# Designing a minibinder against a putative pterin-4-alpha-carbinolamine dehydratase

The target was a putative pterin-4-alpha-carbinolamine dehydratase from Microlunatus, possibly a single domain of the full protein. The binder was a 74-residue minibinder.

Target sequence: MPRLLTSEDVAVQLRDLPGWAYADDRLVREVQLATFAAALDLVVAVGGEAEEMNHHPDVDLRYDRVRFALWTHVAGGVTQYDVELAHRISALLP

Starting binder sequence: GVEIRTDENANPPRVTITVKDNQLEPLRIVSALAKEMLARAREAHGDGVDPRLVVREVEEDGRPLFVADLEISW

A model of the two together, with the target as the first chain:
């Protein structure tokens, strides 16, 4: 069972995750790309990172905007796995 | 598995593809289909076509599955 981070723990981690926010017990980020096709390419790349970690995001892509929401279901909130995935997603952003 | 559903009687009309798998590898296939279907929908229905992809985790029989729902509506 991965350890659930407190709001205080998450706030510390967010200092190094510009563009990410903590909301509804999730790490969330929304990005806008040039086209739906570009957003799809990002989602596929994120899927590759998720498979490598065996830890997966919720994704909502509409038009040219992608919203990522990260949480660990078995923990009921944000864990270090979500923080690591957020860093990997950030590294894929243009 | 892959399910394709066209709902011409929906409001708005739409085509939906749902992919369920224990991994996200099929996203490459979903992405290729989405690009092709969006191009064809724009040819048929113009610039008002609204594409959306939702990826989420669900539980079936005590195991996690990943669901990718692609919807193109007009």
């Amino acid at each position: 069972m991965p350890r659930l981070l407190t709001s205080e723990d998450v706030a510390v981690q967010l200092r190094d995750l510009p563009g990410w926010a903590y909301a509804d017990d999730r790490l969330v980020r929304e990005v806008q790309l040039a086209t739906f096709a570009a957003a799809l390419d990002l989602v596929v790349a994120v899927g590759g990172e998720a498979e490598e970690m065996n830890h997966h995001p919720d994704v909502d892509l509409r038009y040219d905007r992608v919203r990522f929401a990260l949480w660990t279901h078995v923990a009921g909130g944000v864990t270090q796995y979500d923080v690591e995935l957020a860093h990997r997603i950030s590294a894929l952003l243009p | 598995g892959v399910e394709i559903r066209t709902d011409e009687n929906a409001n708005p009309p739409r085509v939906t593809i749902t992919v369920k798998d224990n991994q996200l590898e099929p996203l490459r296939i979903v992405s290729a289909l989405a690009k092709e279907m969006l191009a064809r929908a724009r040819e048929a229905h113009g610039d008002g076509v609204d594409p959306r992809l939702v990826v989420r985790e669900v539980e079936e029989d005590g195991r996690p599955l990943f669901v990718a729902d692609l919807e193109i509506s007009w």

The site on the target combined a helix, running through Phe36, Leu40 and Gly47 to Glu51, with a strand from Asp58 to Arg62. His56, Pro57, Tyr63 and His73 lay around them. The starting binder set its first helix against the target helix and paired its third strand with the target strand through backbone hydrogen bonds.

All structures and outcomes here were computed predictions, and none was tested experimentally. Each variant carried one substitution in the binder and was compared with the current lead, the best design up to that point.

## 1. L24Y

L24Y, near the start of the binder's first helix, was predicted to boost binding and became the current lead. Leucine had rested against target Glu51 and His56. Tyrosine kept both contacts and also reached Gly47, although its backbone no longer hydrogen-bonded to Glu51. Along the helix, binder Leu27 met target Val43, and binder Ser31 replaced Ala34 against target Leu40. Glycine leaves room on a helix surface that a ring can cover, but the benefit may equally have come from these wider adjustments.

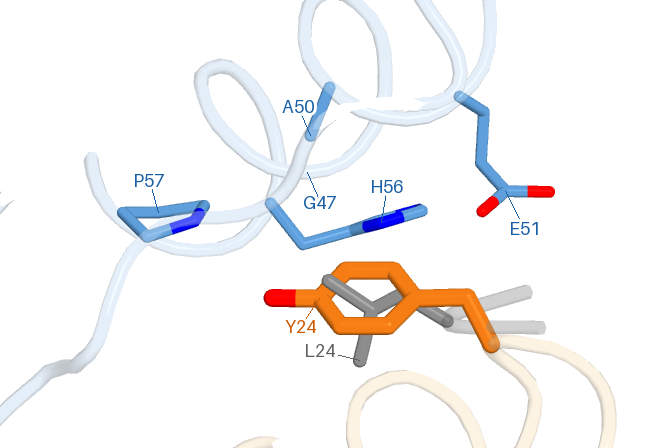
L24Y, with the old side chain in gray, the new one in orange, and target Gly47, Ala50, Glu51, His56 and Pro57 in blue. Each close-up shows one of several predicted models, with close polar atoms joined by dashes; the description keeps to bonds found in a majority of the models.

## 2. E57R

Predicted affinity was essentially unchanged by E57R in the binder's third strand, and the lead stayed as it was. Glutamate had lain against target His73 and hydrogen-bonded to it through its own backbone. Arginine only grazed target Asp58 and His73. Tolerance of a charge reversal suggested that the negative charge here was dispensable.

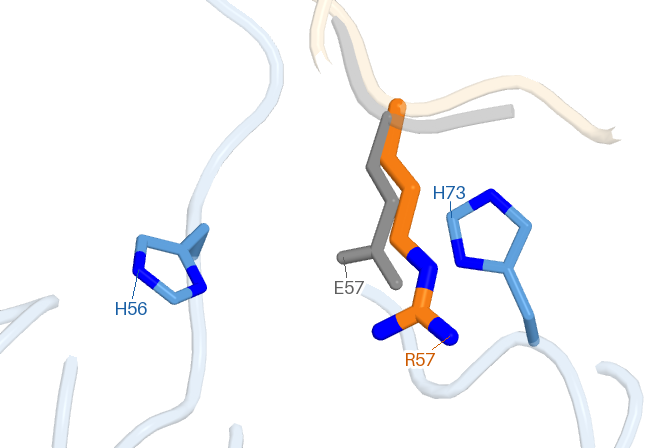
E57R beside target His56 and His73.

## 3. E57N

E57N, at the same strand position, was expected to hurt and was dropped. Asparagine hydrogen-bonded to the backbone of target Pro57, while its own backbone bonded to target Asp58 and His73. However, it lacked glutamate's close fit against His73. Arginine had also loosened that fit without penalty, so the contacts did not fully explain the decline. Added hydrogen bonds were no guarantee of a better design.

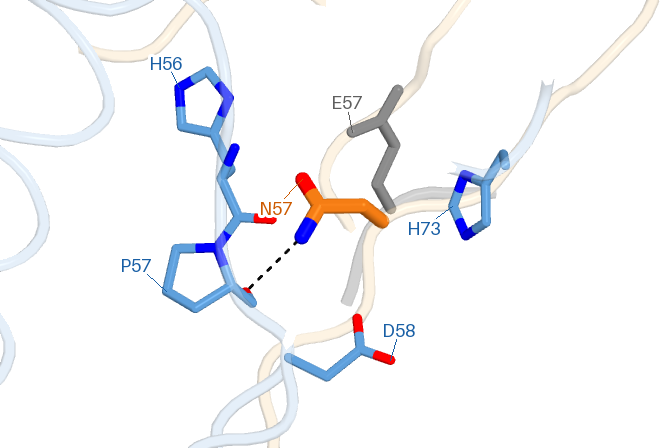
E57N with target His56, Pro57, Asp58 and His73.

## 4. P51M

Predicted affinity was lower with P51M, near the start of the binder's third strand, so proline stayed. Its ring had sat against target Phe36 and Tyr63. Methionine preserved the Phe36 contact and the backbone hydrogen bond with Tyr63, but no longer nestled against that tyrosine. Proline often fits well against aromatic rings, and a flexible chain was probably a poorer match for this pair.

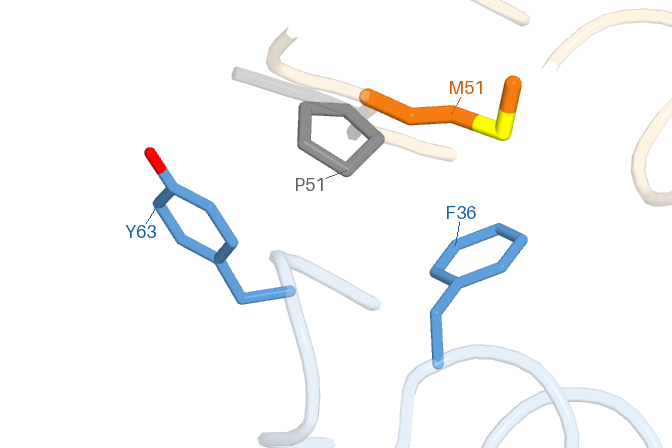
P51M next to target Phe36 and Tyr63.

## 5. Q23S

Q23S, in the loop just before the binder's first helix, was expected to help, and the current lead became Q23S+L24Y. Glutamine had made no consistent target contact in the preceding lead, and serine merely brushed target Glu51. The clearer change was next door, where binder Tyr24 recovered the backbone hydrogen bond to Glu51, settled against target Pro57 and hydrogen-bonded to that proline's backbone. The smaller residue may have let the helix start seat better, even though binder Leu27 lost touch with target Val43.

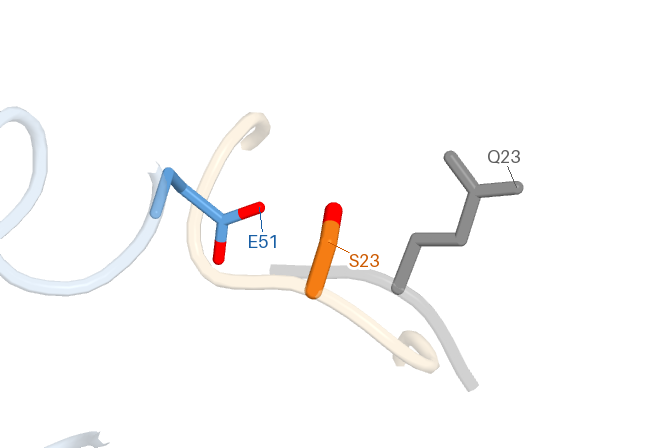
Q23S near target Glu51.

## 6. L53N

L53N, in the middle of the binder's pairing strand, was predicted to diminish binding sharply and was rejected. Leucine had formed a backbone hydrogen bond with target Leu61. With asparagine, the binder could not be placed reliably on the target, so there were no new contacts to interpret. A polar amide among nonpolar neighbours may have unsettled the strand or the binder's own core.

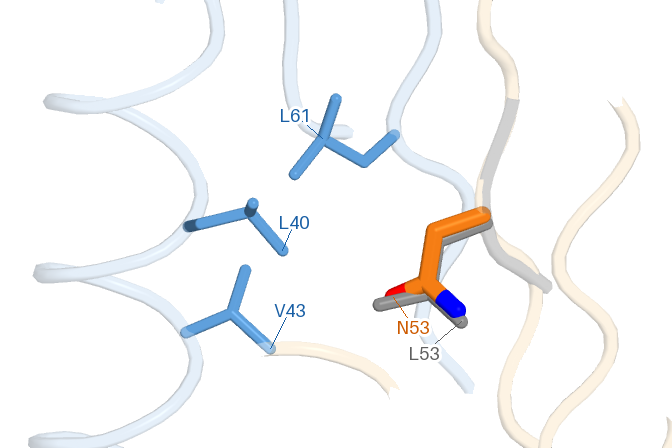
L53N with target Leu40, Val43 and Leu61.

## 7. T16S

T16S, in the binder's second strand, made no appreciable difference to predicted affinity and was not kept. Neither threonine nor serine had a lasting contact with the target, which was consistent with the loss of a methyl group mattering little.

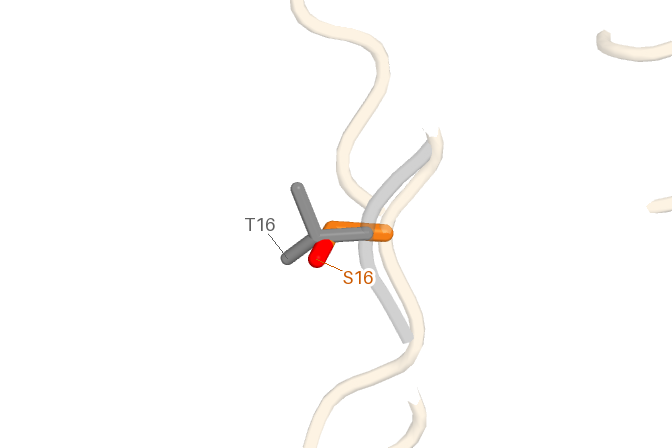
T16S, with no target residue near enough to be drawn.

## 8. F66K

F66K, in the binder's fourth strand, was expected to hurt badly, and phenylalanine was retained. Both side chains lay against target His56, while elsewhere binder Ala34 lost its contact with target Leu40. Simply reaching the histidine was apparently insufficient. A flat, nonpolar ring may have suited it better or supported the binder's fold, whereas lysine brought a charge that is costly to shield from water.

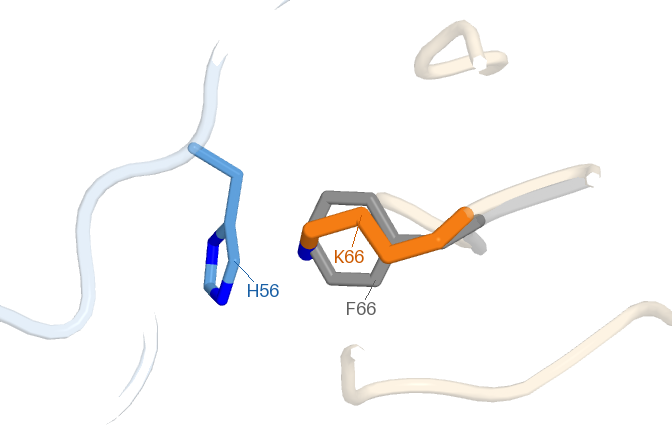
F66K beside target His56.

## 9. L53Y

With L53Y in the binder's third strand, predicted affinity stayed level, and the lead was unchanged. Tyrosine maintained the backbone pairing with target Leu61 and added side-chain contacts with Leu40 and Leu61. Further contacts appeared along the strand, but binder Tyr24 lost its hold on target Pro57 and its hydrogen bond to Glu51. These gains and losses may have cancelled. Position 53 thus accepted a large aromatic residue far more readily than a small polar one.

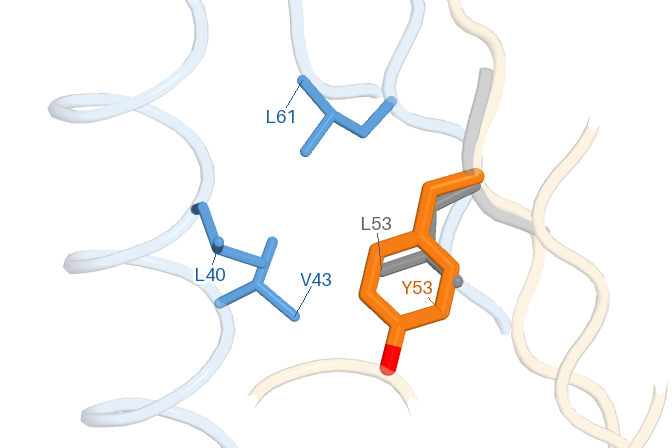
L53Y among target Leu40, Val43 and Leu61.

## 10. E57Q

E57Q was expected neither to help nor to hurt, and it was not carried forward. In the current lead, this strand glutamate both touched and hydrogen-bonded to target His73. Glutamine, similar in length but uncharged, kept the contact without the bond. Neither that bond nor the charge appeared essential.

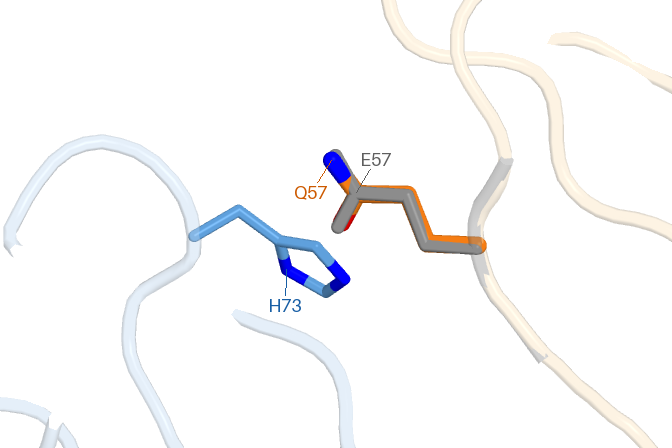
E57Q next to target His73.

## 11. Y24L

Restoring the binder's original helix residue with Y24L left predicted affinity about the same, so tyrosine stayed. Leucine retained the contacts with target Glu51 and His56 and the backbone hydrogen bond to Glu51, but gave up Gly47 and Pro57. Tyrosine's earlier advantage was therefore not evident once binder Ser23 was present. The value of a substitution can depend on its neighbours, and these two benefits may have overlapped.

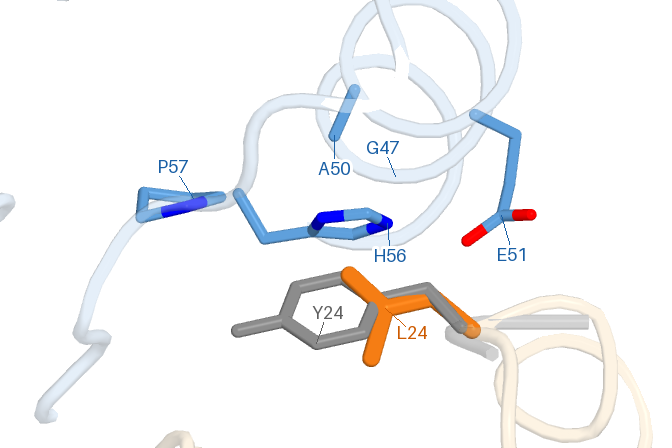
Y24L with target Gly47, Ala50, Glu51, His56 and Pro57.

## 12. P51W

Predicted affinity was much lower with P51W, which was discarded. Tryptophan still touched target Phe36, but lost both proline's close fit against Tyr63 and the backbone hydrogen bond with it. Across the interface, binder Tyr24 also loosened from target Glu51 and Pro57. The bulky indole probably disrupted this end of the strand pairing, which would explain why it fared worse than methionine.

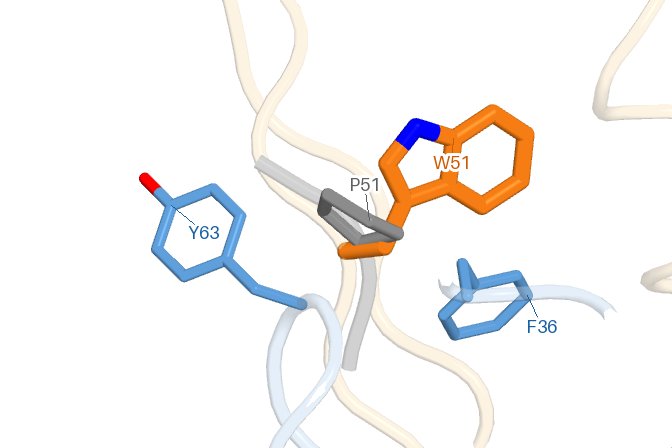
P51W beside target Phe36 and Tyr63.

## 13. S23R

S23R, in the loop before the binder's helix, was predicted to diminish binding, and serine remained. Like serine, arginine made only glancing contact with target Glu51, and no salt bridge formed despite the opposite charges. Binder Glu57 also lost its hydrogen bond to target His73. The contacts offered no clear cause, but serine's advantage over both glutamine and arginine suggested that this loop preferred a small residue.

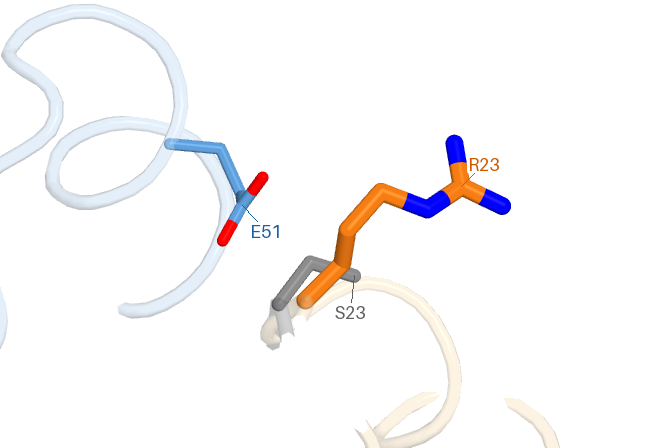
S23R near target Glu51.

## 14. Y24M

Y24M had no clear effect on predicted binding and was not adopted. From the same place on the binder's helix, methionine covered target Gly47, Glu51, His56 and Pro57, as tyrosine had, and kept the backbone hydrogen bond to Glu51. It lacked tyrosine's bond to the Pro57 backbone. A sizeable nonpolar side chain seemed sufficient, even without a ring or hydroxyl.

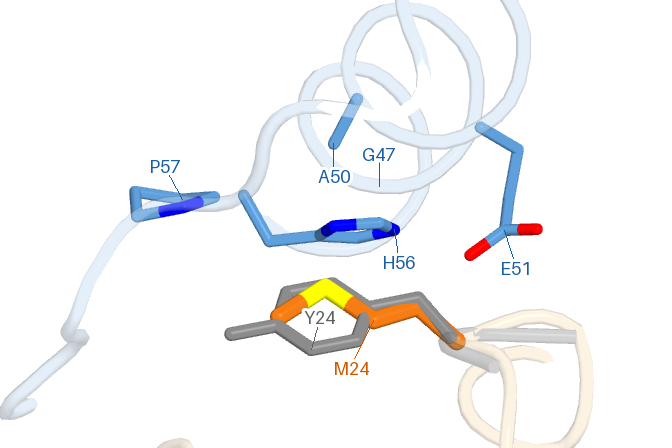
Y24M among target Gly47, Ala50, Glu51, His56 and Pro57.

## 15. V55E

V55E, in the binder's pairing strand, was expected to hurt severely and was rejected. Valine had paired with target Val59 through the backbone and also leaned against it. Glutamate kept only the backbone bond, and binder Tyr24 lost its interactions with target Pro57 and its hydrogen bond to Glu51. The likely cost was exchanging a branched, strand-favoring hydrophobic residue for a charge facing a nonpolar surface.

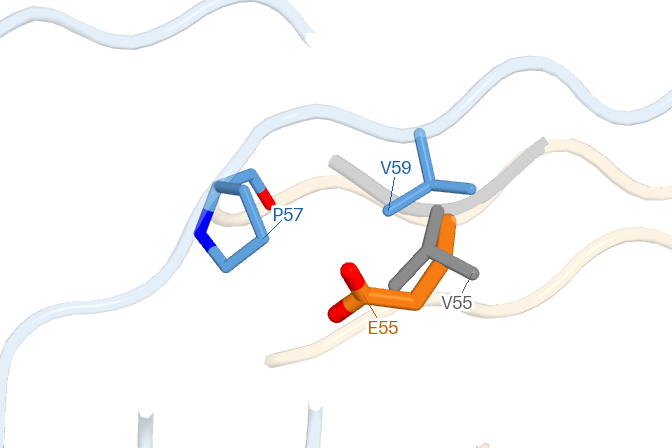
V55E with target Pro57 and Val59.

## 16. L38F

Predicted affinity was higher with L38F, farther along the binder's first helix, making Q23S+L24Y+L38F the current lead. Leucine had contacted only target Phe36, whereas phenylalanine reached Tyr63 as well. Binder Ala34 also came against target Phe36. Fuller coverage of this aromatic patch seemingly outweighed the losses at binder Asp50, which gave up its salt bridge with target Arg62 and its contact with Tyr63.

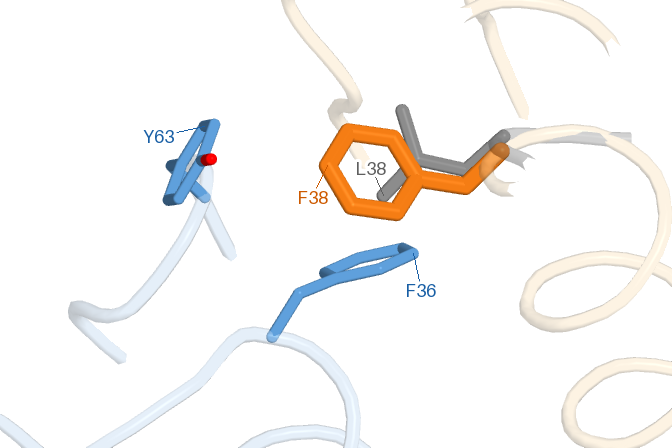
L38F next to target Phe36 and Tyr63.

## 17. Y24A

Y24A was predicted to diminish binding greatly, so the binder's helix kept its tyrosine. Alanine still touched target Gly47 and made the backbone hydrogen bond to Glu51, but its methyl group no longer covered Glu51, His56 or Pro57. Binder Ser31 also parted from target Leu40. Since leucine and methionine had both been tolerated, the likely requirement was enough bulk to lie against target Glu51 and His56.

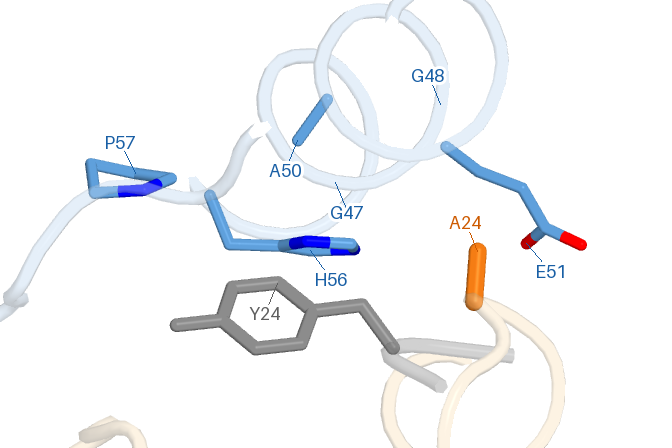
Y24A with target Gly47, Gly48, Ala50, Glu51, His56 and Pro57.

## 18. N11P

N11P, in a binder loop, was expected to be neutral and was not kept. Neither asparagine nor proline engaged the target consistently. Proline can stiffen a loop, but any such effect at this distance from the site brought no predicted benefit.

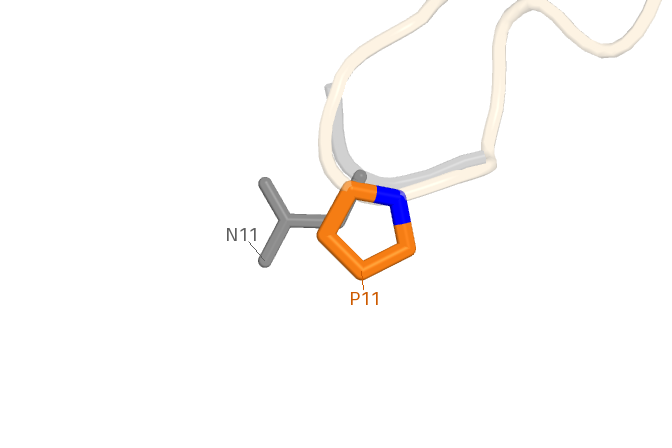
N11P, with no target residue close enough to show.

## 19. E25R

Predicted affinity held steady with E25R, early in the binder's first helix, and the lead kept glutamate. That glutamate had lain against target Glu51, placing two negative charges close together. Arginine preserved the contact and formed a salt bridge instead. Water may have screened this pair enough that neither repulsion nor attraction counted for much.

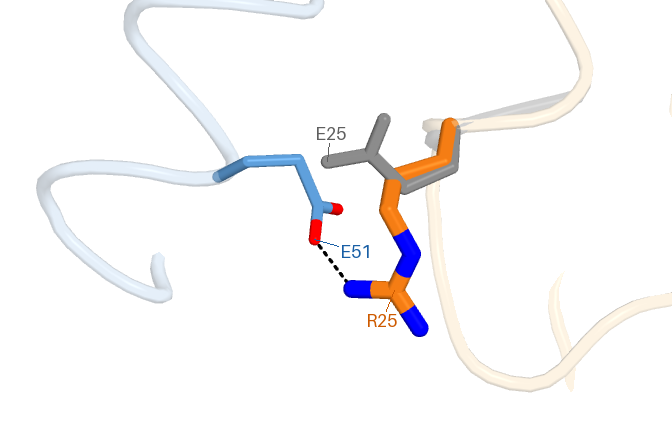
E25R beside target Glu51.

## The final design and what this target wants

The best design was Q23S+L24Y+L38F. Its predicted affinity was much higher than that of the starting binder, and its interface was modelled with confidence.

Final binder sequence: GVEIRTDENANPPRVTITVKDNSYEPLRIVSALAKEMFARAREAHGDGVDPRLVVREVEEDGRPLFVADLEISW

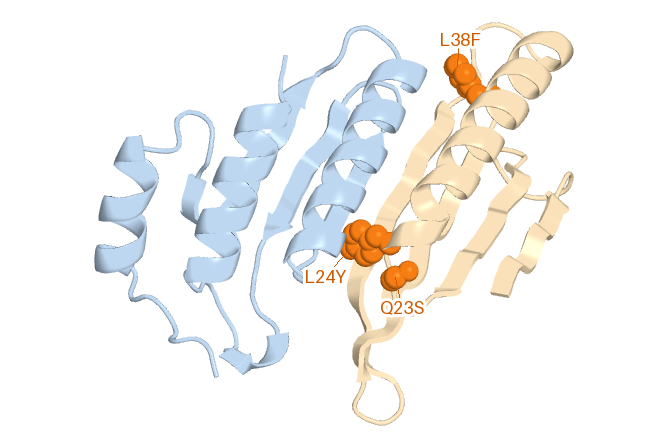
The whole final complex, with the target in pale blue, the binder in pale orange and the side chains changed by Q23S+L24Y+L38F as orange spheres.

The predictions favored a binder strand whose positions 51, 53 and 55 paired with target Tyr63, Leu61 and Val59. Of the residues tried, proline suited 51, leucine or tyrosine suited 53, and valine suited 55. On the next strand, binder Phe66 was strongly preferred to lysine against target His56.

On the binder's helix, they favored phenylalanine at 38 against target Phe36 and Tyr63, and a large, mostly nonpolar residue at 24 against target Glu51 and His56, preceded by a small serine at 23. Binder Lys35 and Arg52 formed salt bridges with target Asp41 and Asp60, respectively, although their importance was never tested.

The predictions argued against a small polar residue at binder position 53, glutamate at 55, lysine at 66, larger residues at 23 or 51, alanine at 24 and asparagine at 57. Reversing the charge at 25 or 57 gained nothing, nor did changes away from the site. Overall, they favored intact strand pairing and well-fitted nonpolar contacts over additional salt bridges or hydrogen bonds.